User: The target is an anti-sigma factor antagonist from Micromonospora: MGQHSDRFHVEITVGDQVVDVRAVGEIDIATVGSFRAALWAAPARPLLRLDLSGVRVLSAAAVRTLIAAHLRVRARGGELVLVDPDPVVARVLRAAGLHRVLPVRQSATVATAGVTELVPA

The starting nanobody, numbered sequentially along its chain, is: QVQLVESGGGLVQAGGSLRLSCAASGSVSNIYSMGWYRQAPGKQRDFLAVIVSEAFTIYADSVKGRFTISRDNAKNTAYLQMNSLKVEDTAVYYCAAKLTEDDESDYWGQGTQVTVSS

A model of the two together, with the target as the first chain:
């Protein structure tokens, strides 16, 4: 059993053209401040990729933070892309209409019957 | 008004270590984040690291594992410990700070030269 500092953490890697942010855990009213701090502290790059594959809970507060992050990234000349939300999180994003505001992508996968199409990075 | 002053630059052999300091002074009561950048001649200013509070840190891929950022909030000072230095680390190193989360612009220091000889 691992030690938990909280129910949420992020991993951030800054490349020349892309900032990769991997969010893990639950993003709710208690943790959204940490989520926002991570997104705001990241340096500007043409692309900010937010990997949601490790996110189990995405609250309304987190959705509002994503909208604010989208606007901020756009103002700084970049683009925010959401990557690999699980089905539960994807439904939250769709219900909030966020898929109409910013890209939501899936990683390329190998299906049991064949090779699945790519998702632009 | 906030002023940032870098120190600790100089000449060092490849494989060596160097520690940079950035002291903030002026109307400082709280500093949201402090970070380090560098610029080699003819190149863009590259991000290296940023620390928010005393716990949250971000590093560029190129320096992860070799450089460590830290800060002492009581002294309004950030540090960059640079280990396993390479000739390609030669640059002017700049400190940057944001006073609040919503600041769109950084405050910048004047820079300190780091030269790594082979």
């Amino acid at each position: 059993m691992g030690q938990h500092s909280d129910r949420f953490h992020v991993e951030i890697t800054v490349g020349d053209q892309v900032v990769d942010v991997r969010a893990v855990g639950e993003i709710d009213i208690a943790t959204v401040g940490s989520f926002r701090a991570a997104l705001w502290a990241a340096p500007a790059r043409p692309l900010l990729r937010l990997d949601l594959s490790g996110v189990r809970v995405l609250s309304a507060a987190a959705v509002r933070t994503l909208i604010a992050a989208h606007l901020r990234v756009r103002a700084r000349g970049g683009e925010l892309v959401l990557v690999d939300p699980d089905p539960v999180v994807a439904r939250v994003l769709r219900a909030a209409g966020l898929h109409r505001v910013l890209p939501v992508r899936q990683s390329a996968t190998v299906a049991t019957a064949g090779v699945t199409e790519l998702v632009p990075a | 008004q906030v002023q940032l002053v870098e120190s600790g630059g100089g000449l060092v052999q490849a494989g060596g270590s160097l520690r940079l300091s950035c002291a903030a002074s002026g109307s400082v009561s709280n500093i949201y984040s402090m970070g380090w950048y560098r610029q080699a001649p003819g190149k863009q200013r590259d991000f290296l690291a940023v620390i928010v509070s005393e716990a949250f840190t971000i590093y560029a891929d190129s320096v992860k594992g070799r450089f460590t950022i830290s800060r002492d909030n009581a002294k309004n000072t950030a540090y960059l410990q640079m280990n396993s230095l390479k000739v390609e680390d030669t640059a002017v190193y700049y400190c940057a700070a944001k006073l609040t989360e919503d600041d769109e612009s950084d405050y910048w220091g004047q820079g300190t030269q780091v030269t790594v000889s082979s």

Expert: All structures and binding effects here come from computed predictions, not laboratory measurements.

User: Is the nanobody with p.Val52Phe, p.Phe56Tyr and p.Glu101Asp predicted to bind more strongly?

Expert: No, it is predicted to bind more weakly, so the starting design remains the incumbent. There, binder Val52 grazes target Ala41, Phe56 rests on target Ile12, Ala38 and Ala41, and Glu101 forms a salt bridge with target Arg36. The candidate has no reliable placement. Extra bulk or a shorter acid could be responsible.

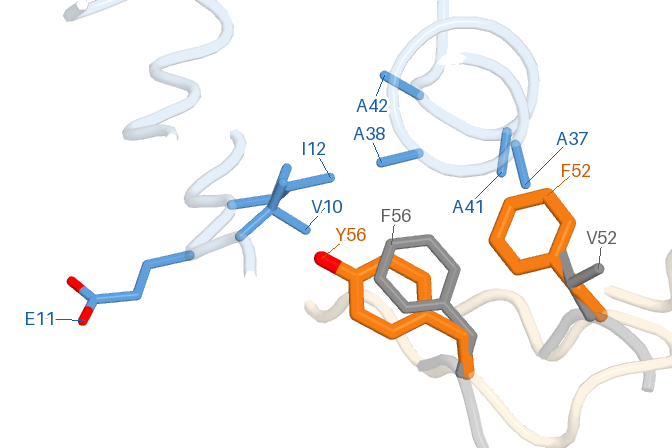
Mutations p.Phe56Tyr and p.Val52Phe on the earlier pose, with old side chains gray, new ones orange and target residues, including Ile12, Ala38 and Ala41, blue. Throughout, dashed lines are the polar contacts of just the one model drawn; the text follows the consensus of the predictions, so the two can differ.

User: Tell me what p.Asp106Pro does to affinity.

Expert: It raises predicted affinity greatly, and this candidate becomes the incumbent. Neither residue at this CDR3 position holds a steady target contact, yet the pose shifts. Proline restricts the backbone and removes a negative charge, so an indirect effect on the loop is plausible.

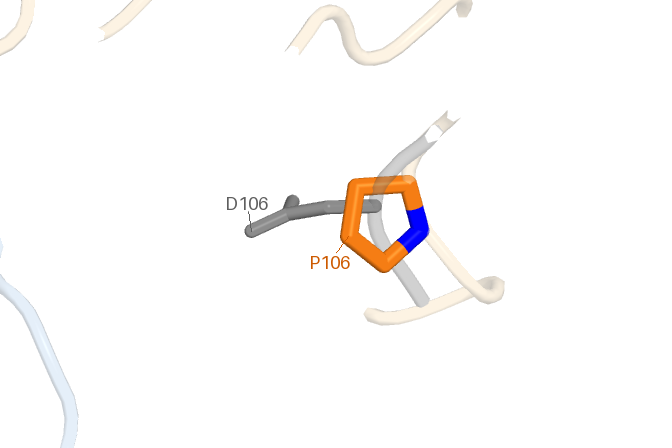
Mutation p.Asp106Pro, with no target residue near enough to show.

User: Indicate whether p.Tyr59Asn raises, lowers or preserves binding.

Expert: It lowers predicted binding and is dropped. Both residues at this CDR2 position only brush target Val14. Binder Phe56 gains packing on target Gln3, and binder Asp61 on Val14, so the contacts do not explain the loss.

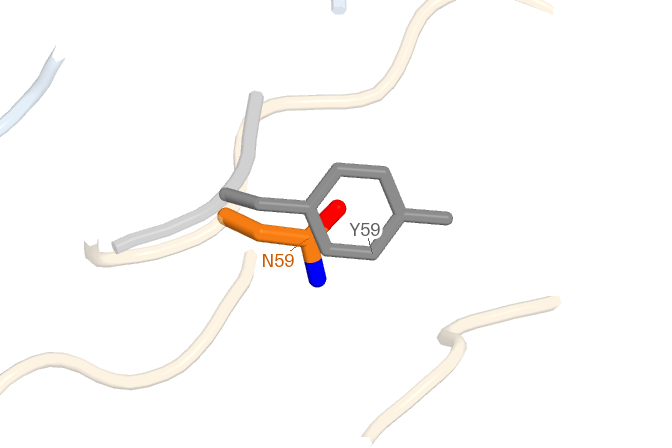
Mutation p.Tyr59Asn, with no target residue in range.

User: Would you expect p.Phe56Trp, p.Ile58Met and p.Glu101Ala to destabilise the complex?

Expert: Yes, severely in the prediction, so the incumbent stays. Its Phe56 covers target Ala37, Ala38 and Ala41, and its Ile58 meets target Ile12, Ala41 and Ala42. The candidate finds no dependable pose. Tryptophan may crowd this helix face, and alanine cannot pair with target Arg36, but these effects are inseparable here.

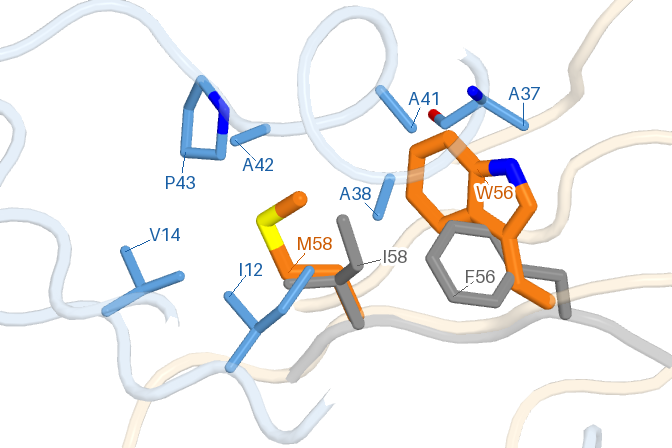
Mutations p.Phe56Trp and p.Ile58Met on the earlier pose, near target Ile12, Ala38 and Ala41.

User: Is p.Val50Pro bad news for binding?

Expert: Yes, predicted binding falls, and it is not kept. Either residue just grazes target Ala41, but the pose moves. Binder Ala55 and Thr57 gain backbone hydrogen bonds with target Val10, while binder Ile58 leaves target Ala42. Proline lacks a backbone NH and may distort the strand leading into CDR2.

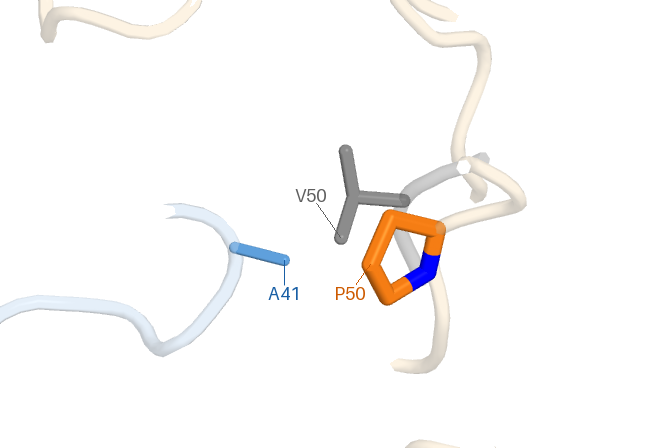
Mutation p.Val50Pro beside target Ala41.

User: Is the candidate with p.Glu54Asp, p.Ala55Asn and p.Phe56Leu predicted to bind more strongly?

Expert: Yes, predicted binding improves, and all three mutations carry forward. Binder Leu56 keeps target Ala37 and Ala38 but gives up Ala41, while binder Asp61 gains packing on target Val14. Position 54 has no steady contact either way, and position 55 loses its light touch on target Gln3. A smaller hydrophobe may suit the alanine patch, though no single mutation can claim the gain.

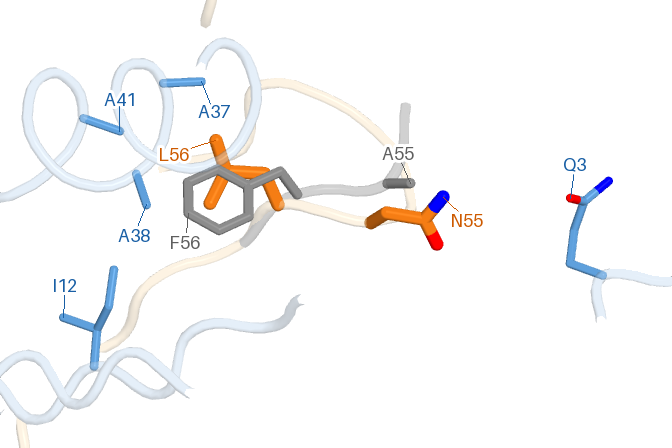
Mutations p.Phe56Leu and p.Ala55Asn near target Gln3, Ala37, Ala38 and Ala41.

User: Tell me what p.Val52Ile does to affinity.

Expert: It lowers predicted affinity sharply and is set aside. Binder Ile52 presses on target Ala41, which valine only skims. However, binder Ile58 loses target Ala42, and binder Asp61 trades packing on target Val14 for Thr13. In this pose, the added carbon may nudge neighbouring contacts out of place.

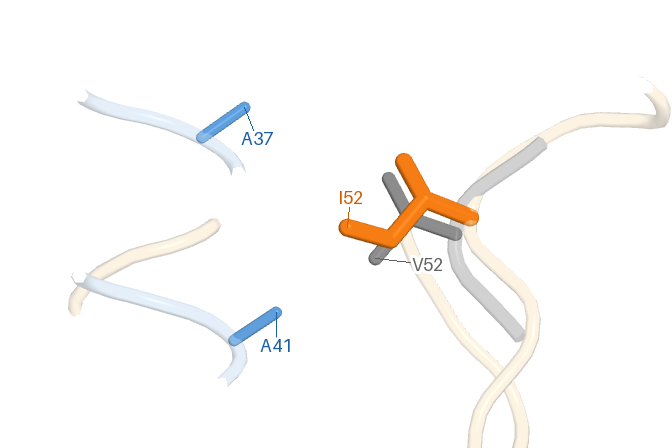
Mutation p.Val52Ile beside target Ala37 and Ala41.

User: Indicate whether p.Val52Ile, p.Leu56Val and p.Asp102Tyr together raise, lower or preserve binding.

Expert: They lower predicted binding greatly, so the incumbent holds. The pose shifts, and binder Ile52 settles on target Ala37. Binder Val56 loses leucine's hold on Ala37 and Ala38, and binder Glu101 leaves target Trp40. Binder Tyr102 adds only a glancing touch on target Arg36, probably too little to compensate.

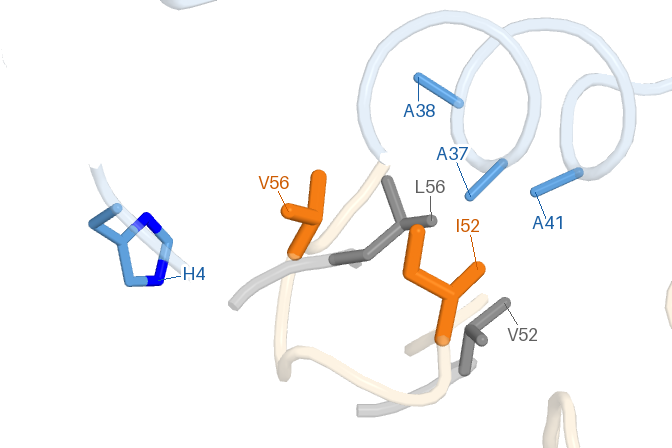
Mutations p.Leu56Val and p.Val52Ile near target Ala37, Ala38 and Ala41.

User: Would you expect p.Asn30Ser, p.Leu56Val and p.Asp102Tyr to destabilise the complex?

Expert: Yes, the modelled complex is much less stable, and none is kept. Binder Val56 retains target Ala37 and Ala38, Tyr102 brushes target Arg36, and position 30 in CDR1 stays uninvolved. Binder Tyr59 even gains a backbone hydrogen bond with target Val14, so the contacts offer no clear cause.

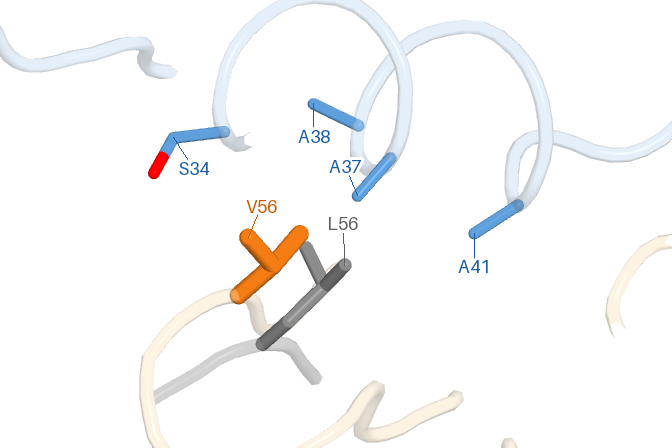
Mutation p.Leu56Val near target Ser34, Ala37 and Ala38.

User: Is p.Asn30Ser alone bad news?

Expert: No, predicted binding is about the same, and the incumbent stays. Neither residue steadily contacts the target. Elsewhere, binder Asp102 gains a salt bridge with target Arg72, and binder Lys64 a hydrogen bond to target Ile12's backbone, without evident benefit. The previous loss therefore probably involves Val56, Tyr102 or both.

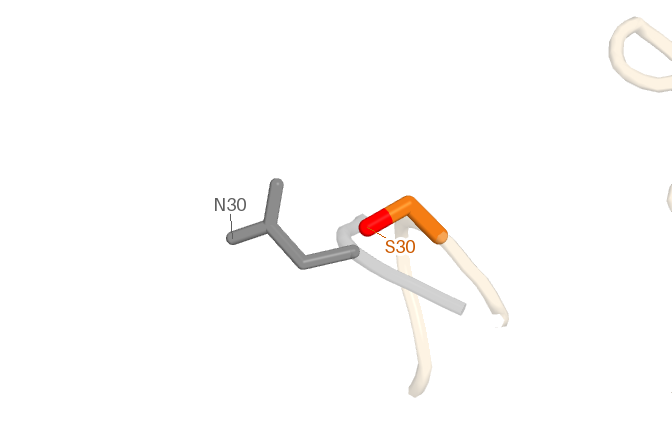
Mutation p.Asn30Ser, with no target residue close by.

User: Is the candidate with p.Val52Ile, p.Leu56Val and p.Glu104Lys predicted to bind more strongly?

Expert: Yes, it appears to bind more strongly and becomes the incumbent. The pose shifts, and binder Val56 now nestles among target Val10, Ser34 and Ala38. Binder Asn55 packs on target His9 and hydrogen-bonds to the backbones of Phe8 and Val10. Binder Ile52 only skims target Ala37 and Ala41, while binder Phe47 leaves target Val14 and Pro43, and binder Ile58 leaves Ala41.

Position 104 in CDR3 has no steady contact before or after. Since the same Ile52 and Val56 fare badly alongside Tyr102, their value seems to depend on context. The charge reversal may help indirectly, but it is never tried alone.

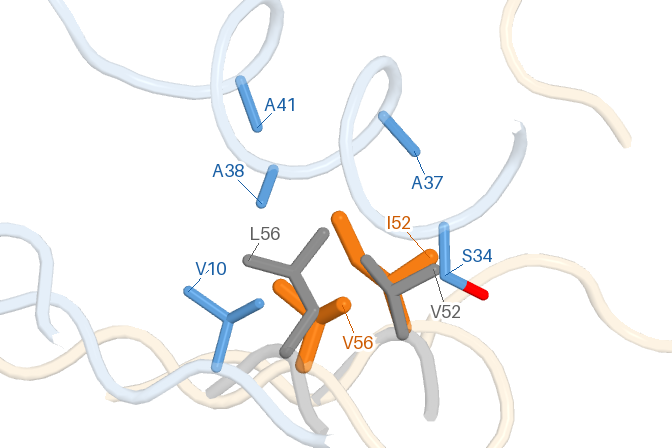
Mutations p.Leu56Val and p.Val52Ile, with the old binder laid onto the new pose, near target Val10, Ser34 and Ala38.

User: Tell me what p.Asn55Ile, p.Thr57Tyr and p.Ile58Asn do to affinity.

Expert: They lower predicted affinity drastically and are discarded. In the incumbent, Asn55 hydrogen-bonds to target Phe8, Val10 and Ser34, Thr57 pairs its backbone with target Val10 and Ile12, and Ile58 packs on Ile12. The candidate has no trustworthy pose. Isoleucine cannot form side-chain hydrogen bonds, and asparagine is a poor partner for Ile12, so several losses may combine.

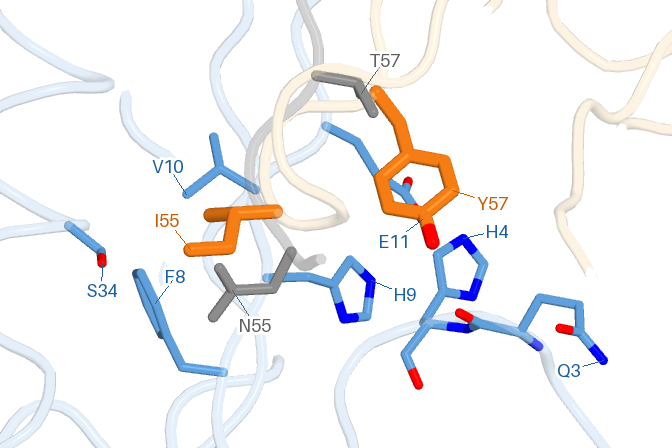
Mutations p.Asn55Ile and p.Thr57Tyr near target Phe8, His9, Val10 and Ser34.

User: Indicate whether p.Val56Ala raises, lowers or preserves binding.

Expert: It roughly preserves predicted binding, so Val56 stays. Alanine only brushes target Val10, Ser34 and Ala38, but binder Ile52 gains packing on target Ala37, and binder Ile58 on target Ala41. These neighbours may make up for the smaller side chain.

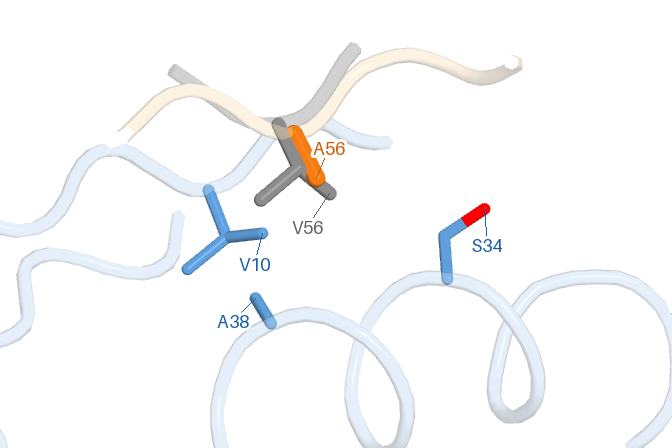
Mutation p.Val56Ala among target Val10, Ser34 and Ala38.

User: Would you expect p.Ile58Val to destabilise the complex?

Expert: No, predicted stability barely changes, and the incumbent remains. Both branched hydrophobic side chains lie against target Ile12, so isoleucine's extra carbon seems dispensable.

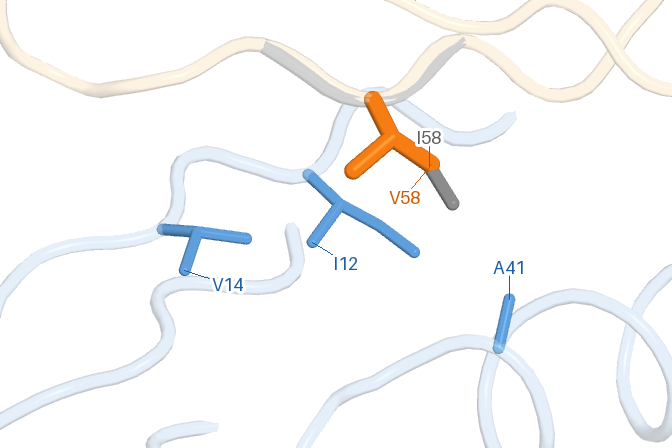
Mutation p.Ile58Val near target Ile12, Val14 and Ala41.

User: Is p.Val56Asp bad news for binding?

Expert: Yes, predicted binding drops steeply, and it is rejected. Binder Val56 sits against target Val10, Ser34 and Ala38, whereas the aspartate candidate cannot be placed reliably. Because alanine is tolerated, the likely problem is burying a charge in a mostly nonpolar site.

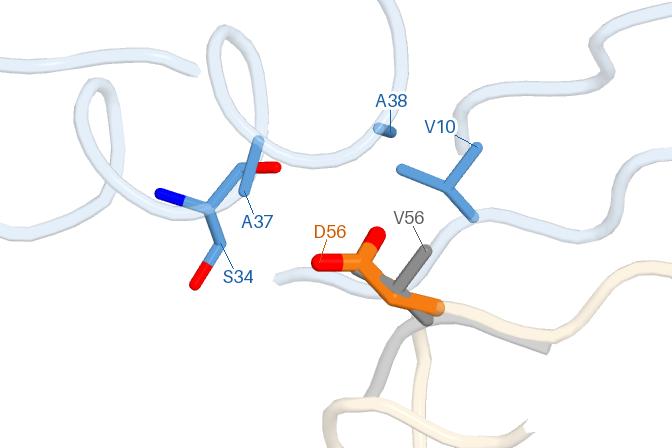
Mutation p.Val56Asp on the earlier pose, near target Val10, Ser34 and Ala38.

User: Is the candidate with p.Ile52Val, p.Val56Ile and p.Ile58Arg predicted to bind more strongly?

Expert: No, it is predicted to bind far more weakly, and the incumbent stands. Binder Val52 has no steady contact, Ile56 keeps only target Ala38, and Arg58 lies across target Ile12 and Val14. Binder Asp61 loses its packing on Val14, and binder Glu101 its salt bridge with target Arg36. The larger side chains may disturb the fit, though neither is tested alone.

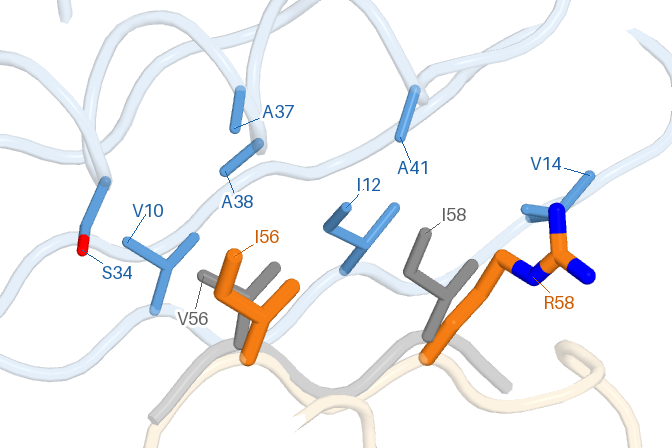
Mutations p.Val56Ile and p.Ile58Arg near target Val10, Ile12, Val14 and Ala38.

User: Which design is best overall?

Expert: The incumbent carries p.Val52Ile, p.Glu54Asp, p.Ala55Asn, p.Phe56Val, p.Glu104Lys and p.Asp106Pro. It is predicted to bind far better than the start, with a confidently modelled interface.

Its sequence is: QVQLVESGGGLVQAGGSLRLSCAASGSVSNIYSMGWYRQAPGKQRDFLAVIISDNVTIYADSVKGRFTISRDNAKNTAYLQMNSLKVEDTAVYYCAAKLTEDDKSPYWGQGTQVTVSS

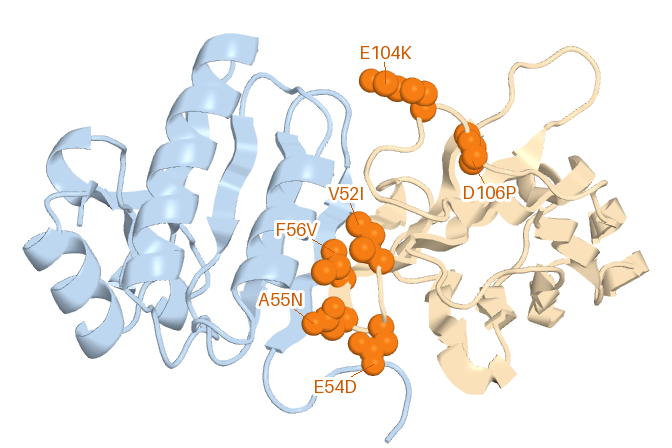
The final complex, with the target pale blue, the binder pale orange and side chains that differ from the start as orange spheres.

User: What does this target want from a binder?

Expert: The predictions favor a binder that runs along the target strand from Phe8 to Val14. Binder Asn55, Thr57, Tyr59 and Asp61 pair backbone to backbone with target Val10, Ile12 and Val14. Around that pairing, binder Tyr59 packs on target Glu11, binder Lys64 hydrogen-bonds to target Thr13, and binder Glu101 forms a salt bridge with target Arg36.

They favor a small, uncharged side chain at binder position 56, valine or alanine, and a branched hydrophobe at 58, isoleucine or valine. Proline at 106 helps despite having no steady target contact. A hydrogen-bonding residue at 55 and glutamate at 101 look worth keeping, though neither is changed alone.

They disfavor aspartate at 56, proline at 50 and asparagine at 59, while isoleucine at 52 depends on its context. Large aromatics at 52 or 56 are never introduced successfully, and tyrosine at 102 and arginine at 58 also appear only in losing combinations, so treat those as suspects.